Client: What chemical problem does this site on the lumazine-binding family protein from Lysobacter pose?

Consultant: It mixes tyrosines and aliphatic side chains with serines, glycines and prolines. A binder must cover the greasy patches while satisfying nearby polar groups. The structures and outcomes here are computed, not measured.

Client: The target sequence is: MLASALVLLLPWCGAAAQAQAAPSPEANKLVPTASAEDYAAVRKVLDRYIEAGRQGKSELMRTAFLPQATIHGLAPDGSLSGGPIRSLFDYIDSAPAAKQLQAQIVSIEIVGSVAQVRVESDHWNGARYSDLFQLLKVGGEWKILSKIYHTH

The starting minibinder, our first template, is: MYRFLKEFSDEERERLTREYLKENRPGLSPEELDRLVKGVLFVLKFMPGPLENVPDSEEPLPNATEGEQWVRRVRLAAKPVFKYLYREYRRRQ

Backbone model:
């Protein structure tokens, strides 16, 4: 029986021009930095929010929010509008799927156990929103505590 | 203008809204009524754009998505509910 040897020849890599110095332990102690995993986790939380709107199914976003979460914005007369996040869940479930929703996570800022995220949404059933989210890392999981919005 | 809405609890606002829509939109199934109530409550609380600027036409918009048409219908329904709630607020003063 003839065995075919398939050998993938790795290209010989020349010596790297220079190796990057490993960060010192003292530098790591000076700045409490968010890890790549923290940014990815926060992004996934907001992706659940966006996908729930796109599909019209609040169950996709419910675990992204703390039970205490709120939503607020201003009414046209400048008065404060808002309250518990459940009103958003009820609305999402009452509306058709926003199949043309275009949402972009514009920024993610993380400081220790706190994060802020800006989302710009267009074509949300004909609406355009700017949202600021504030998150907490609770028990190792990022959760939304507050959404404030501007309706264009 | 919108400040008077805060004089109603969430539960009372929902009850009055449901009563109004049930009487003034006959022919809705219970499921359709519930969806409309939730939509109107959200519009009154969270999607404020000036309701007076919502056109009074129920004629279908060309090329509107299902969601765009639904939001339009909800905002149209919210106009008379807003007026009804304002009259109830004044009656209680």
């Amino acid at each position: 029986m003839l065995a075919s040897a398939l050998v993938l020849l790795l290209p010989w890599c020349g010596a790297a021009a220079q190796a990057q110095a490993a960060p010192s332990p003292e530098a790591n102690k000076l700045v409490p930095t968010a890890s790549a995993e923290d940014y990815a986790a926060v992004r996934k939380v907001l992706d659940r929010y966006i996908e729930a709107g796109r599909q019209g199914k609040s169950e996709l976003m419910r675990t992204a929010f703390l039970p205490q979460a709120t939503i607020h914005g201003l009414a046209p007369d400048g008065s404060l509008s808002g309250g518990p996040i459940r009103s958003l869940f009820d609305y999402i479930d009452s509306a058709p799927a926003a199949k043309q929703l275009q949402a972009q996570i514009v920024s993610i800022e993380i400081v220790g156990s706190v994060a802020q995220v800006r989302v710009e949404s267009d074509h949300w059933n004909g609406a355009r929103y700017s949202d600021l989210f504030q998150l907490l890392k609770v028990g190792g999981e990022w959760k939304i505590l507050s959404k404030i919005y501007h309706t264009h | 203008m919108y400040r008077f809405l805060k004089e109603f609890s969430d539960e009372e606002r929902e009850r009055l809204t449901r009563e109004y829509l049930k009487e003034n939109r006959p022919g809705l199934s219970p499921e359709e009524l519930d969806r409309l109530v939730k939509g109107v409550l959200f519009v009154l609380k969270f999607m404020p754009g000036p309701l007076e600027n919502v056109p009074d036409s129920e004629e279908p918009l060309p090329n509107a998505t299902e969601g765009e048409q639904w939001v339009r219908r909800v905002r149209l329904a919210a106009k008379p509910v807003f007026k009804y709630l304002y009259r109830e607020y004044r009656r209680r003063q």

What does Y2→F/F46→I do?

Consultant: It is predicted to bind far better, and it becomes the template. Binder position 2 keeps its contacts around the target's P76 and adds packing on D77. In the binder's third helix, I46 retains the target's I71, G82 and S87, giving up packing on Y149 but keeping its backbone hydrogen bond there. The binder's M47 gains I71 and Y129. A smaller residue at 46 may let its neighbour settle, though neither change is isolated.

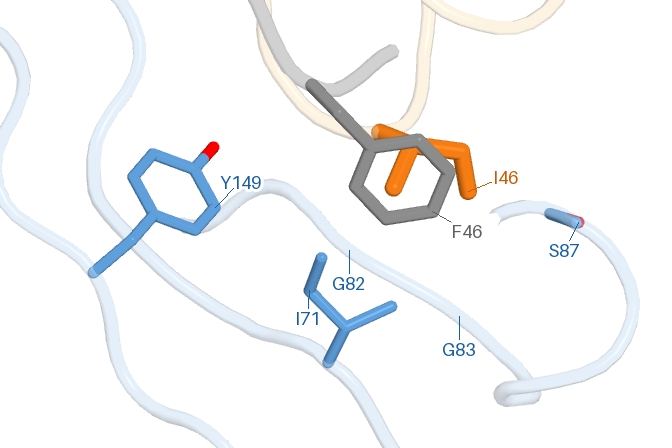
F46→I beside target I71, G82, S87 and Y149, with the old side chain gray, the new one orange and target residues blue. In every panel, a dashed line is a polar contact in that particular model; the text goes by what most predictions agree on, which may be fewer bonds.

Client: And M47→F/E66→W?

Consultant: That is a large predicted loss, with no reliable placement of the binder. In the template, loop residue M47 lies against the target's I71, Y129 and Y149, and E66 against its P96. Either rigid ring might be too bulky.

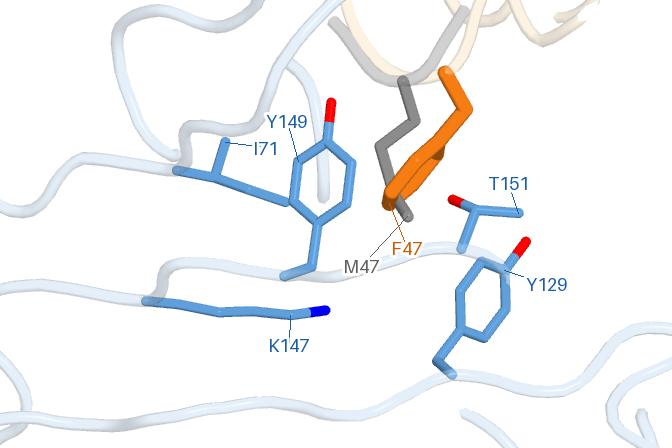
M47→F with target I71, Y129 and Y149.

Client: What about F42→V/G67→L?

Consultant: The pair is predicted to weaken binding greatly, leaving the complex uncertain. The binder's F42 spans the target's S87, L88 and Y91, which valine is probably too short to do. Leucine also adds bulk where G67 only grazes the target's P96 and N125.

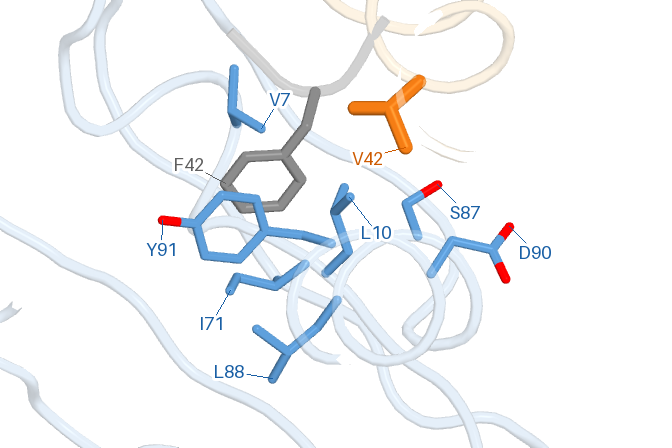
F42→V with target S87, L88 and Y91.

Client: How does D10→M/R35→L fare?

Consultant: It is predicted to bind far worse, and no trustworthy arrangement emerges. The binder's R35 packs on the target's S94 and hydrogen bonds to its backbone, a bond leucine's side chain cannot make. D10 merely brushes the target's P84, so I suspect the arginine's removal more.

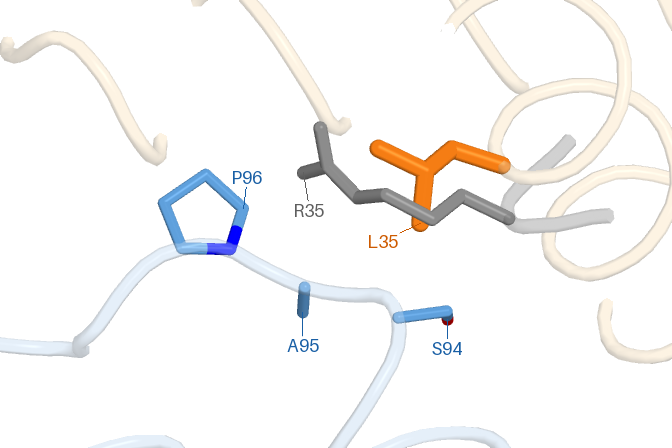
R35→L with target S94, A95 and P96.

Client: Suppose we take D10→S/P48→A?

Consultant: This is predicted to destabilize the complex severely, so its contacts cannot be read with confidence. The binder's P48 rests on the target's A75, P76 and S81, and alanine offers less surface and a looser loop. Removing D10 could also matter, since it goes in the previous design too.

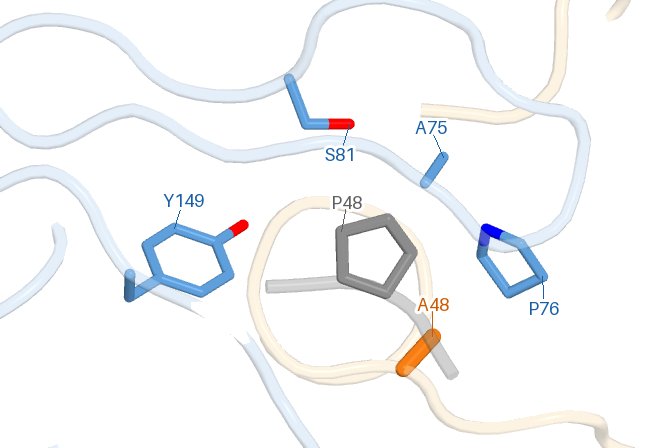
P48→A with target A75, P76 and S81.

Client: What comes of F2→Y/G39→A?

Consultant: A clear predicted gain, making this the new template. The restored tyrosine has the same contacts as phenylalanine. In the binder's third helix, G39 hardly reaches the target, whereas A39 packs on its Y91. Alanine may fill a small gap and steady the helix, although the changes come together.

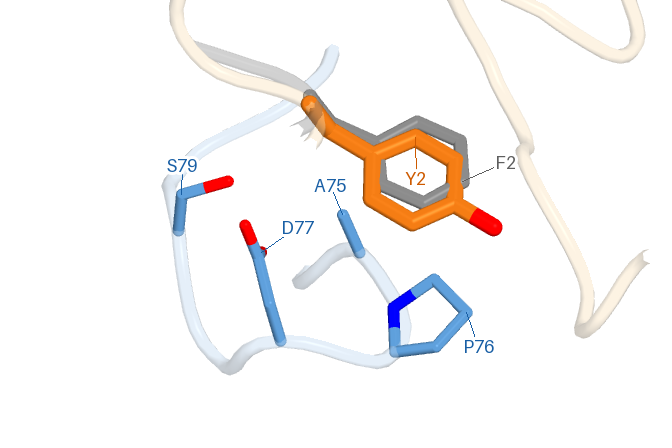
F2→Y with target A75, P76 and D77.

Client: How about M47→L/R72→H?

Consultant: The design is predicted to bind much worse. Leucine touches the target's Y129 and Y149, just as methionine now does, and binder position 72 has no lasting target contact either way. The contacts do not explain the loss.

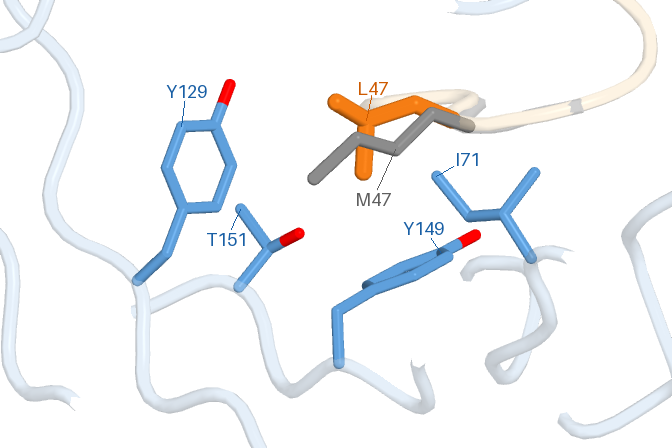
M47→L with target I71, Y129 and Y149.

Client: And M1→G/M47→L?

Consultant: Here the predicted loss is large. Binder position 1 only skims the target's D77 before and after, and L47 keeps both tyrosines. The binder's P50, however, comes away from the target's P76, perhaps because the loop shifts.

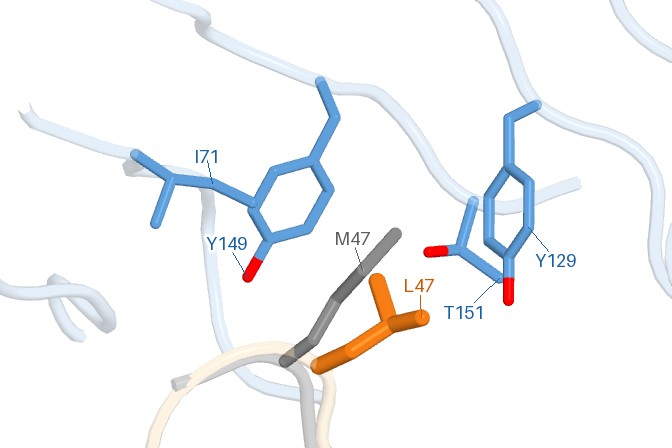
M47→L near target Y129, Y149 and T151.

Client: What happens with M47→L/K79→R?

Consultant: It is predicted to weaken binding sharply. Binder position 79 stays positive and makes no stable target contact, while L47's partners are unchanged. Such a mild companion change turns suspicion toward the leucine.

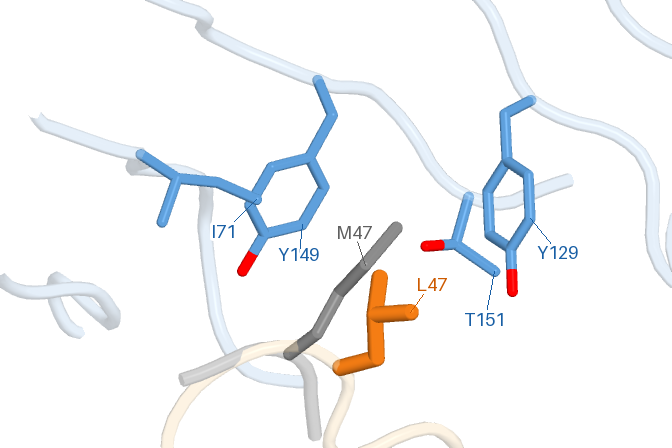
M47→L alongside target I71, Y129 and Y149.

Client: And with M47→L/E52→L?

Consultant: They are predicted to destabilize the complex considerably. Binder position 52 has no persistent target contact, and L47 keeps the tyrosines. The binder's I46 gains the target's G83, but K45 loses a hydrogen bond to G82 and P50 leaves P76. Leucine recurs throughout these losses, so I infer that its branched shape fits less well than flexible methionine.

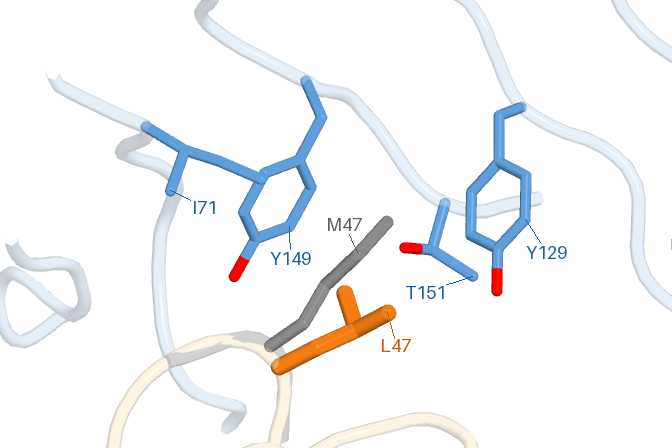
M47→L among target I71, Y129, Y149 and T151.

Client: What does M1→R/G67→H give?

Consultant: Predicted binding is about the same, so the template stays. R1 still only grazes the target's D77. Unlike glycine, H67 hydrogen bonds to the backbone of the target's P96 and N125 and packs on A97 and A98. The binder also gains contact with W124, but its E68 loses N125 and G126, which may offset the additions.

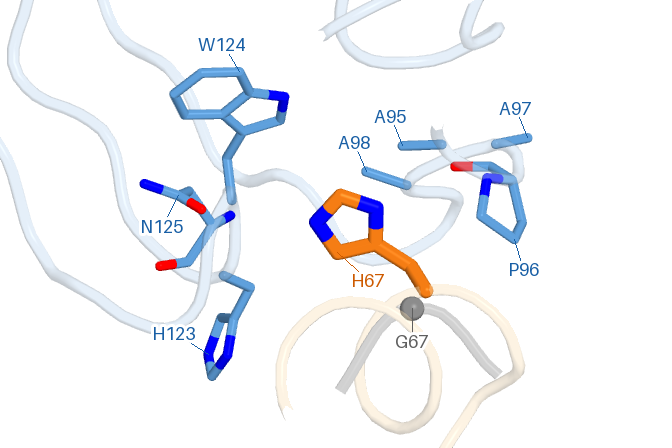
G67→H with target P96, A97, A98 and N125.

Client: What of V43→I/K45→N?

Consultant: There is no real predicted change. Binder position 43 loses its faint touch on the target's Y91. N45 drops lysine's side-chain hydrogen bond to the target's G82 but keeps the bond between their backbones, and I46 picks up G83. The lysine side chain seems dispensable.

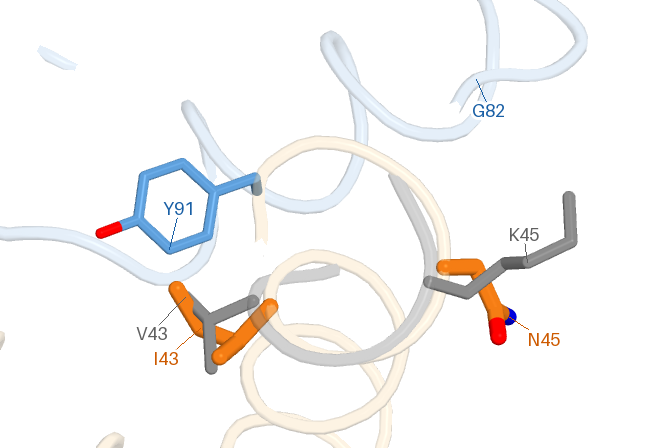
K45→N and V43→I with target G82 and Y91.

Client: How does I46→Q/P50→A do?

Consultant: It is predicted to bind far worse. Q46 adds hydrogen bonds to the target's S87 and P84 backbone but loses packing on I71. A50 leaves the target's P76, which the binder's E52 now touches, and K45 loses its side-chain bond to G82. The new polar bonds probably fail to repay the lost hydrophobic contact, though removing proline may contribute.

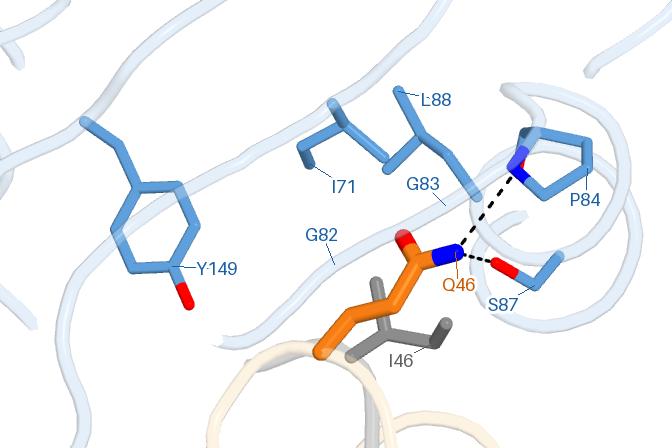
I46→Q with target I71, G82, P84 and S87.

Client: And M1→Q/Y2→F?

Consultant: Predicted binding holds roughly level. Q1 packs on the target's D77, which methionine only skims, and F2 keeps the tyrosine's contacts. The hydroxyl seems to matter little, hinting that A39 drives the earlier gain.

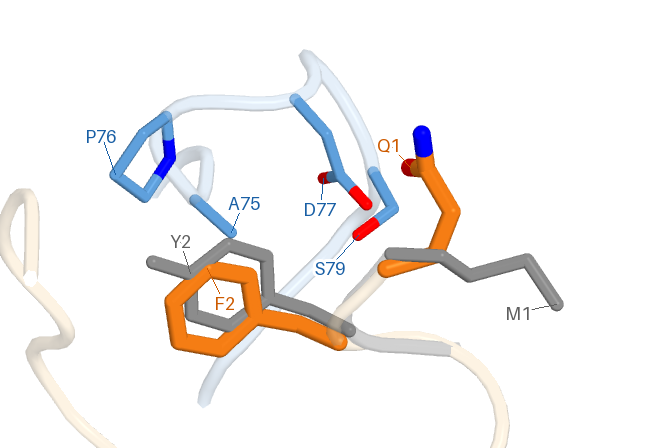
Y2→F and M1→Q with target A75, P76 and D77.

Client: What about M47→I/E68→Q?

Consultant: Together they are predicted to weaken binding greatly. I47 keeps the target's Y149 but trades Y129 for I71, while Q68 keeps N125 and loses G126. Branching may again be the trouble at 47, though the lost charge at 68 could count too.

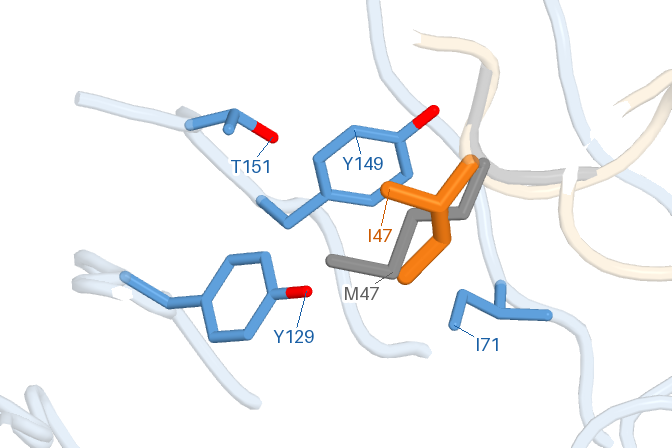
M47→I with target I71, Y129 and Y149.

Client: And I46→V/P50→V?

Consultant: The prediction is essentially unchanged. V46 keeps the target's I71 and the backbone bond to Y149, but loses G82 and S87. The binder's P48 and V50 leave the target's P76, while E52 moves onto it and M47 reaches T151. Since a smaller aliphatic residue is tolerated, covering I71 may be what counts at 46.

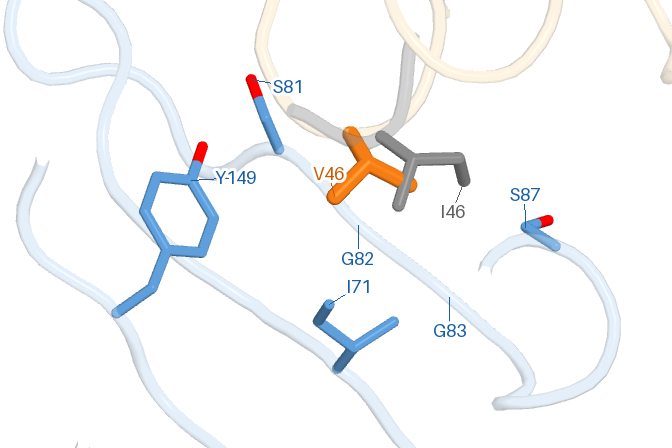
I46→V with target I71, G82, S87 and Y149.

Client: Which design is best overall?

Consultant: The template from F2→Y/G39→A, which differs from the start by G39→A/F46→I. It is predicted to bind far better, with a confidently modelled interface.

Its sequence is: MYRFLKEFSDEERERLTREYLKENRPGLSPEELDRLVKAVLFVLKIMPGPLENVPDSEEPLPNATEGEQWVRRVRLAAKPVFKYLYREYRRRQ

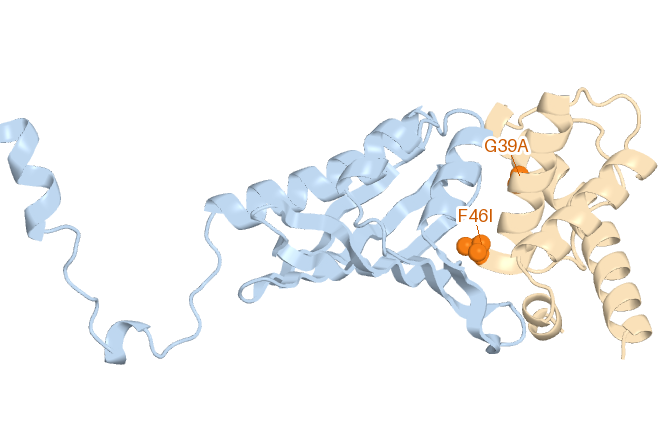
The final complex, with the target pale blue, the binder pale orange and side chains that differ from the start as orange spheres.

Client: So what does this target want from a binder?

Consultant: The predictions favor a closely fitted hydrophobic core: F42 over the target's L88 and Y91, a small alanine at 39 against Y91, isoleucine or valine at 46 on I71, and flexible M47 against Y129 and Y149. Around it, they favor keeping R35 for the backbone of the target's S94, P48 by P76, and an aromatic ring at 2 near D77. Binder positions 1, 43 and 45 look more forgiving.

Since the changes come in pairs, each preference is an inference. The predictions argue against branched or aromatic residues at 47, a polar residue at 46, shrinking 42, and trading core packing for extra hydrogen bonds.